Q: What is the target, and where does the binder sit?

A: It is TsaE, a tRNA threonylcarbamoyladenosine biosynthesis protein from the Bacteroidota/Chlorobiota group. The site spans helix, strand and loop, with a hydrophobic patch bordered by charged, mostly acidic residues.

Q: Here is the target sequence: MKVYTSKSQEETIEIGKRYAADLSPGSVIGLKGNLGTGKTQFVKGIASYFHVSEIVNSPTFLIVNEYFADYGLFKGLKIFHFDLYRINNPEELTTIGFDEYINDKSSISLIEWSDIAEKYLNRHLKTVTFGYGENENERIIETE

And here is the starting minibinder, 76 residues long: PSEREEELFRNLRFYGRDNPVLEKMLDRVFNKIIELKEEGAERERIQRQINLLIYVGEQVGAPREVIEEAAEELRR

The two are predicted to dock like this:
Amino acid sequence: MKVYTSKSQEETIEIGKRYAADLSPGSVIGLKGNLGTGKTQFVKGIASYFHVSEIVNSPTFLIVNEYFADYGLFKGLKIFHFDLYRINNPEELTTIGFDEYINDKSSISLIEWSDIAEKYLNRHLKTVTFGYGENENERIIETE
Amino acid sequence: PSEREEELFRNLRFYGRDNPVLEKMLDRVFNKIIELKEEGAERERIQRQINLLIYVGEQVGAPREVIEEAAEELRR
């Protein structure tokens, strides 16, 4: 478990990029934190590590975004970026086939608002927790 | 599902044709709604799945009217 203080969007991206070195196909990661705490910037860092060229945006408006590693050692790796904020009941996760993504050993899943996913799976997910720091641009990032 | 439900869903589903992940989600949600209606599930439970259909429909970029027509028919 490590705690980082990020002082800018660029630092948050870099922290995400370094964190990605510990990920592999089949990884399922929870991203916990309020809006504006840097989750999207952290995902941009992860995507950068895997050579995703597509613009990474917040999935807050969307239930899932799918990204592909465009070149390098992990070319073709799929990264699913979920936002479960609007999911109110575990039954909805069953409906969309959430298990198929989580059990896919060839992809990485990054799950925002992951508490309902943990309830659905009846297990704790490896989690990155995001919070505000003392200063306006500071974010606190805790990795497991 | 009724003939009208199928028609309106097919119109919505068309907008997911270029995204296999979301197209499959549309299919799953539609089938779940039909299942719940056939089981006589509570209106609120059915409505939550309809809200999910609307949400996925927005993600595939379907026009509001296409989404609303399908959702309204399913509410009946």

How do they meet?

A: All structures and outcomes here are computational predictions, untested by experiment. The binder uses its second and third helices. Its Met25 and Leu52 both touch target Ile96, its Lys24 and Arg28 form salt bridges with target Glu100, and its Gln59 reaches the target loop carrying Ile63. Each variant is made from the best design so far, the template, and compared with it.

Q: What does R28L do in the binder's second helix?

A: It ranks worse. Arg28 lies against target Thr95, Ile96 and Gly97 while pairing with Glu100. With leucine, the binder adopts a different pose, and the new side chain meets target Phe61 instead. Arginine's reach and charge probably help set the binder's position.

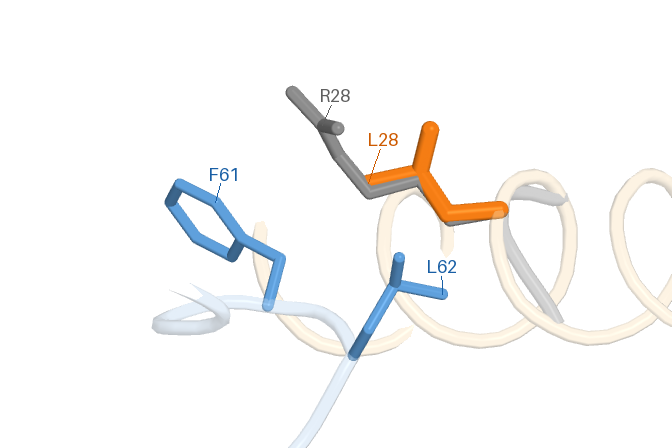
R28L near target Phe61 and Leu62, with the old binder laid onto the new pose, the old side chain gray, the new one orange and target residues blue. These views use one predicted model apiece and draw its polar contacts as dashes; only those that persist from model to model count as bonds in the text.

Q: And Q59V, in the third helix?

A: That swap is predicted to be strongly deleterious. Gln59 touches target Leu62 and Ile63 and hydrogen bonds to the Ile63 backbone. Valine keeps only the Leu62 contact, although binder Val21 now reaches target Glu66. The loop seems to need a polar partner for its backbone.

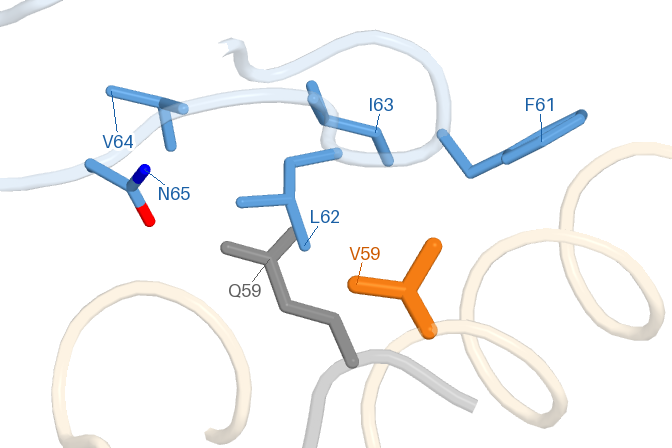
Q59V beside target Phe61, Leu62, Ile63, Val64 and Asn65.

Q: How does R28Q fare?

A: It is far inferior by the score. The pose changes, and Gln28 rests on target Phe61, giving up arginine's contacts from Thr95 to Gly97 and its salt bridge to Glu100. Polarity alone apparently cannot stand in for a long, charged side chain.

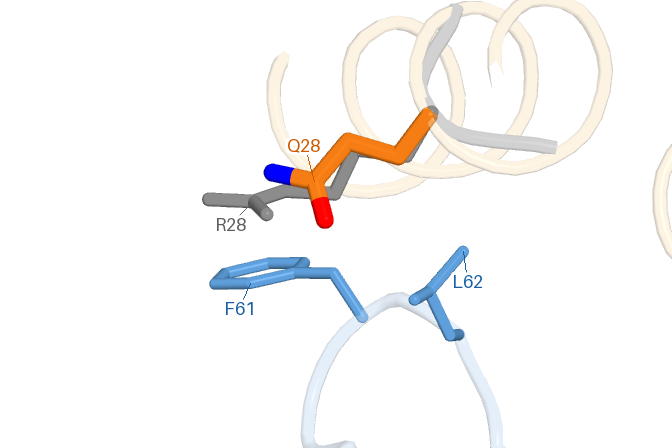
R28Q near target Phe61 and Leu62, with the old binder laid onto the new pose.

Q: What about R48M, in the third helix?

A: It ranks better and becomes the template. Arg48 only grazes target Asn89, whereas methionine settles against Asn89, Glu91 and Glu92. Even acidic side chains have nonpolar carbons, and flexible methionine may fit along them more closely than arginine does.

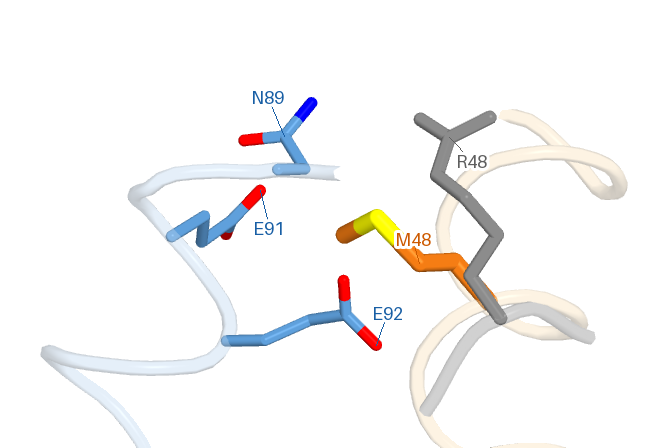
R48M beside target Asn89, Glu91 and Glu92.

Q: What happens with R45Y, a turn earlier?

A: This variant is inferior by the score. Tyrosine still touches target Glu91 but cannot make Arg45's salt bridge to it, which suggests that charge matters at this position.

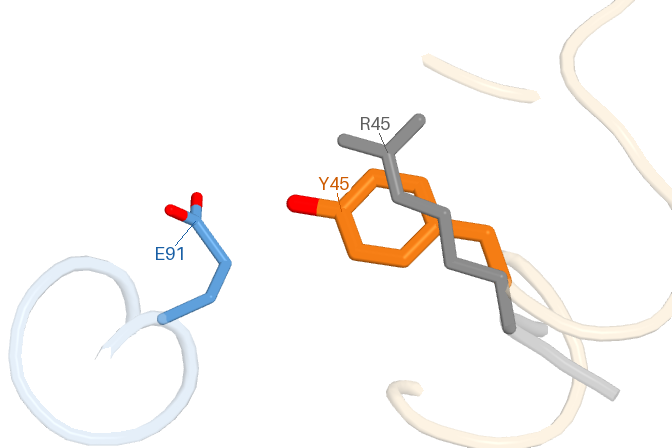
R45Y beside target Glu91.

Q: How does Q59I compare?

A: It ranks far worse. In this template, Gln59 hydrogen bonds to the backbone of target Phe61 and Ile63. With isoleucine, the binder cannot be placed reliably, so there are no new contacts to interpret. Losing the amide is a plausible cause.

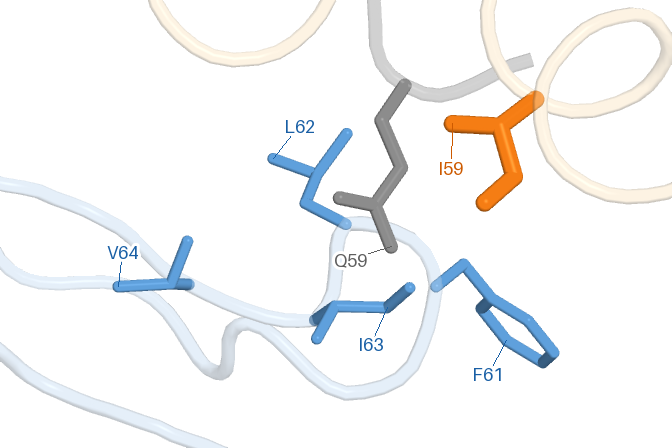
Q59I with target Phe61, Leu62, Ile63 and Val64.

Q: And Q49S, also in the third helix?

A: The swap is predicted to be highly deleterious. Gln49 lies against target Thr95 and hydrogen bonds to it, while serine finds no lasting contact. Binder Met48 also loses target Glu91, though binder Tyr55 gains target Phe61. Serine is probably too short to span the gap.

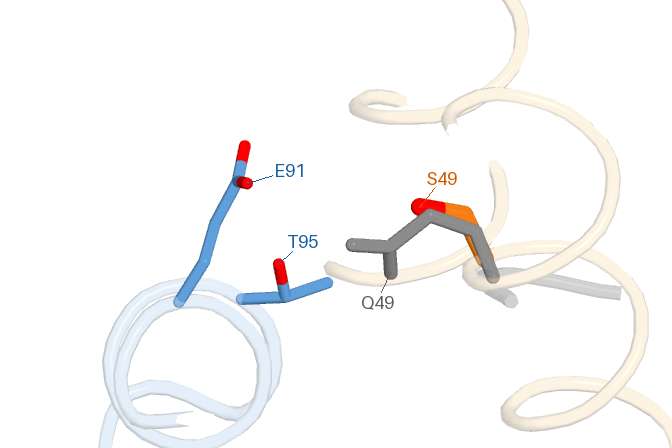
Q49S near target Glu91 and Thr95.

Q: What does L52V do, a turn further along?

A: It is much inferior by the score. Leu52 nestles among target Glu92, Thr95 and Ile96, and with valine the binder's placement becomes uncertain. A shorter side chain may leave that hydrophobic spot unfilled.

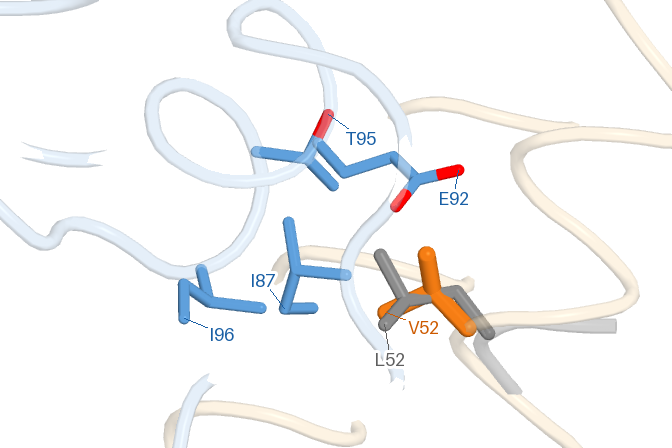
L52V with target Ile87, Glu92, Thr95 and Ile96.

Q: How about M48A?

A: It ranks worse. Alanine keeps none of methionine's steady contacts with target Asn89, Glu91 and Glu92. Elsewhere, binder Lys32 gains a salt bridge to Glu91, and binder Gln59 loses its packing against target Ile63. This suggests that methionine contributes through its own contacts, beyond simply removing arginine.

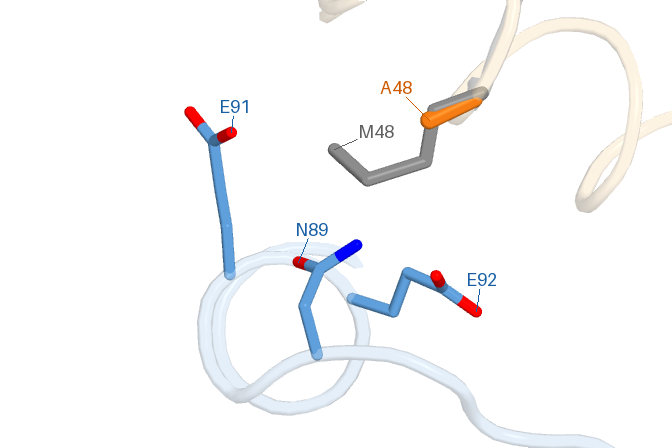
M48A near target Asn89, Glu91 and Glu92.

Q: What is the outcome of Q59M?

A: It is predicted to be deleterious. Methionine touches target Phe61, Leu62 and Ile63 but lacks glutamine's hydrogen bonds to the backbone. Covering this loop seems an incomplete substitute for bonding to it.

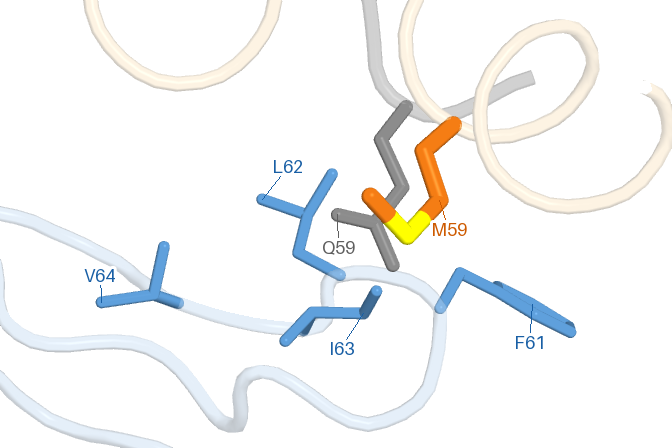
Q59M beside target Phe61, Leu62, Ile63 and Val64.

Q: And Q49E?

A: That variant ranks far worse. Where Gln49 hydrogen bonds to target Thr95, glutamate yields no dependable arrangement of the complex. The side chains are similar in shape, so repulsion from nearby target Glu91 and Glu92 is a reasonable guess.

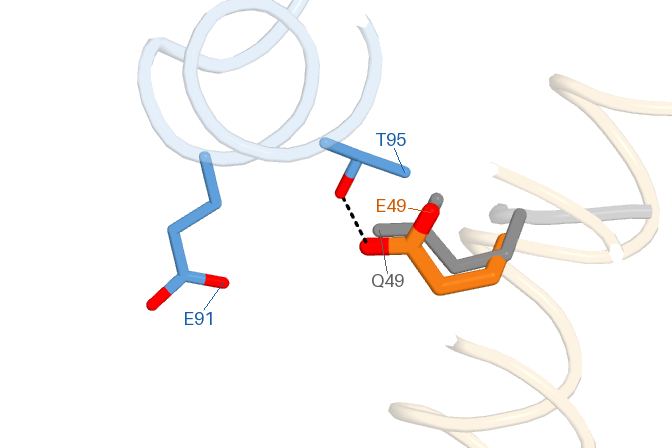
Q49E with target Glu91 and Thr95.

Q: How does L52A do?

A: It is predicted to be strongly deleterious. Alanine removes most of the side chain that meets target Glu92, Thr95 and Ile96, and the pose is again uncertain. Together with valine, this points to a need for leucine's bulk.

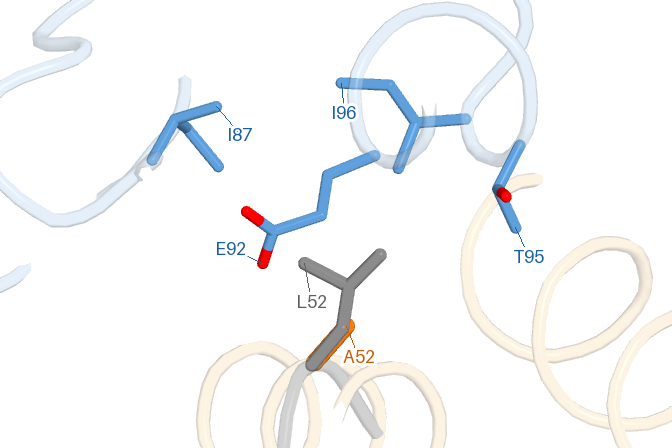
L52A laid onto the earlier design's pose, with target Ile87, Glu92, Thr95 and Ile96.

Q: What about R28H?

A: By the score, it is far inferior. The template's Arg28 touches target Ile96 and Gly97 and pairs with Glu100, while the histidine variant has no trustworthy placement. Histidine is shorter and mostly uncharged, so it probably shares the shortcomings of leucine and glutamine here.

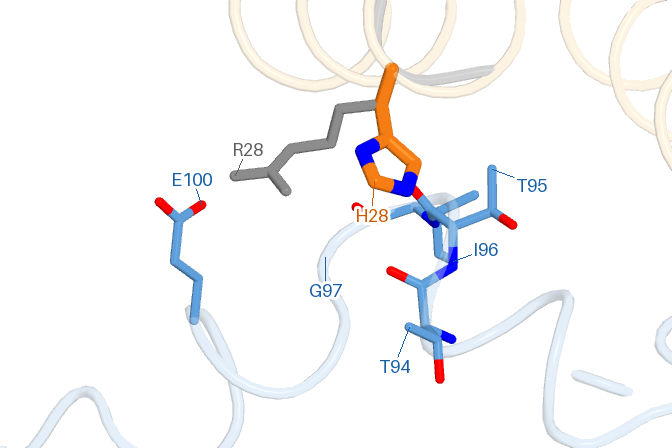
R28H laid onto the earlier design's pose, with target Thr95, Ile96, Gly97 and Glu100.

Q: What does V21I do in the second helix?

A: It is predicted to be beneficial, and joins R48M in the template. Val21 touches target Glu66 and Tyr101. Isoleucine keeps those contacts and also reaches Phe80, so its extra carbon appears to fill space beside the target's aromatic rings.

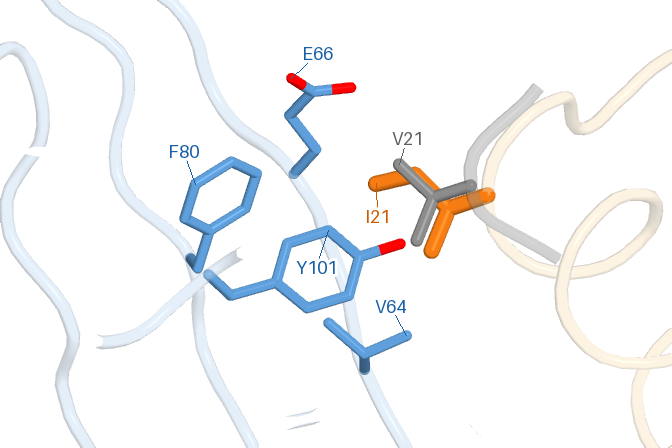
V21I among target Val64, Glu66, Phe80 and Tyr101.

Q: How does Q49M fare?

A: It is predicted to be about neutral, so the template keeps Gln49. Methionine gives up the hydrogen bond to target Thr95 but lies along Glu91, Glu92 and Thr95. Broader packing may offset the lost bond. Given serine and glutamate, what seems to count is length without negative charge.

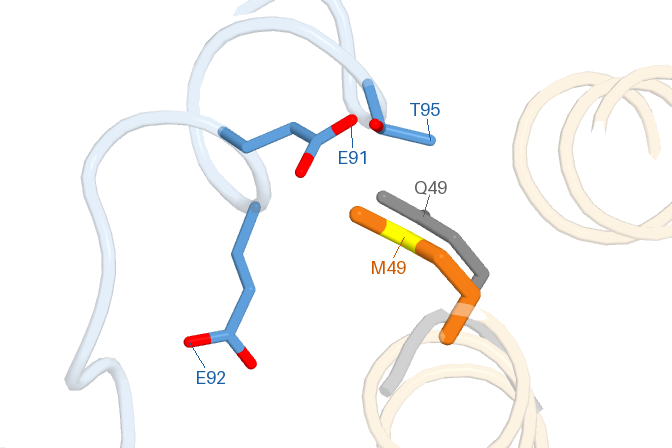
Q49M beside target Glu91, Glu92 and Thr95.

Q: And Y55R, in the third helix?

A: It ranks worse. Tyr55 rests on target Ile63 and Arg86 and hydrogen bonds to the Phe61 backbone. Arginine retains only Arg86 and adds a salt bridge to target Glu92. Binder Lys32 also pairs with target Glu91, and binder Gln59 bonds to the target's Val64 backbone. However, binder Met25 loses target Ile63, and binder Glu58 loses its salt bridge to Arg86. The new polar contacts apparently cannot make up for the ring's fit and those losses.

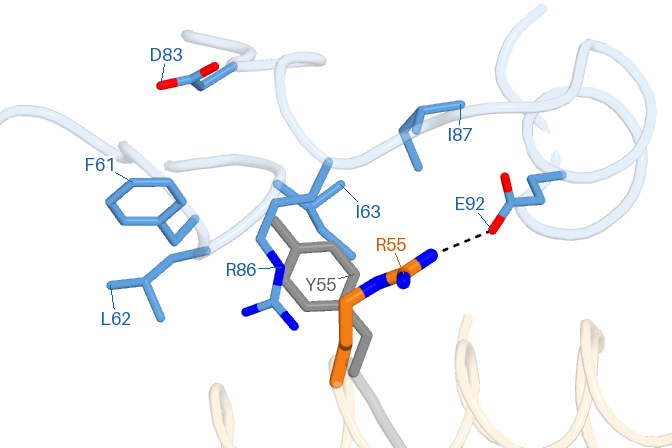
Y55R among target Phe61, Ile63, Arg86 and Glu92.

Q: What happens with M25H, in the second helix?

A: The variant is far inferior by the score. Met25 covers target Ile63, Val64 and Ile96, whereas histidine keeps only Ile96 and hydrogen bonds to Tyr101. Binder Arg28 gains a bond to the Ile96 backbone but leaves target Gly97, binder Lys24 loses its salt bridge to target Glu100, and binder Leu52 loses Ile96. A rigid, polar ring probably suits this greasy patch poorly and unsettles its neighbors.

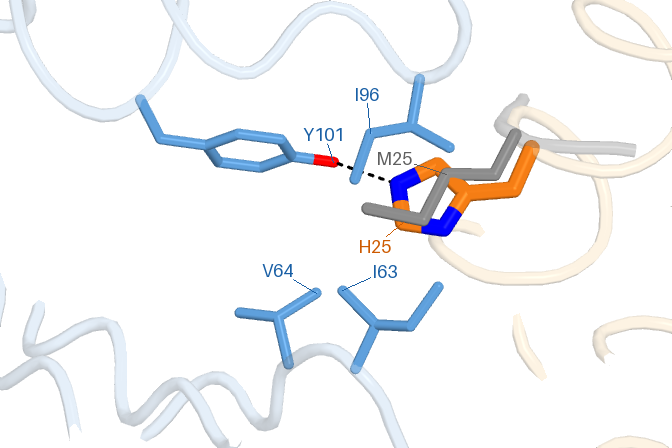
M25H among target Ile63, Val64, Ile96 and Tyr101.

Q: How about Q59N?

A: It is superior by the score and is carried into the template. Just before the swap, Gln59 touches target Leu62 and hydrogen bonds to the Ile63 backbone. Asparagine bonds to the backbone of both Phe61 and Ile63 while touching Leu62 and Ile63, and binder Tyr55 gains target Ile87. Unlike valine, isoleucine and methionine, it keeps the amide, and its shorter reach may let the loop sit more snugly.

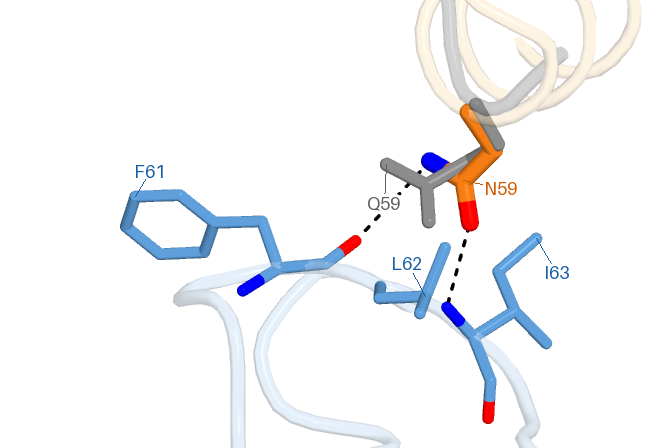
Q59N beside target Phe61, Leu62 and Ile63.

Q: Which design is best overall?

A: R48M+V21I+Q59N, which ranks far better than the start and has a confidently predicted interface. Its sequence is: PSEREEELFRNLRFYGRDNPILEKMLDRVFNKIIELKEEGAERERIQMQINLLIYVGENVGAPREVIEEAAEELRR

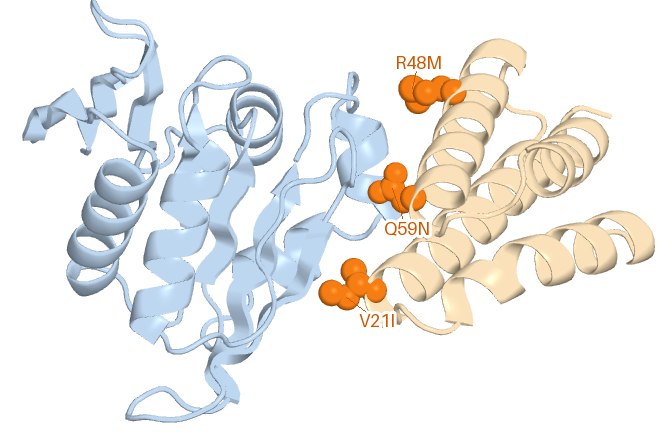
The whole final complex, with the target pale blue, the binder pale orange and the side chains changed by R48M+V21I+Q59N as orange spheres.

Q: What does this target want from a binder?

A: The predictions favor a well-filled hydrophobic center, with binder Met25 against target Val64, Ile96 and Tyr101, and binder Leu52 against target Thr95 and Ile96. They favor extending it with isoleucine at binder position 21, toward target Phe80, and methionine at 48, along target Asn89, Glu91 and Glu92.

Around that center, they favor arginines at binder positions 28 and 45, facing target Glu100 and Glu91, and a long, uncharged glutamine or methionine at 49. At the target loop from Phe61 to Ile63, they prefer side chains that hydrogen bond to the backbone: tyrosine at binder position 55 and an amide, best of all asparagine, at 59.

They argue against shrinking binder positions 48, 49 or 52, removing the positive charge at 28 or 45, and placing histidine at 25, glutamate at 49, arginine at 55 or a nonpolar side chain at 59.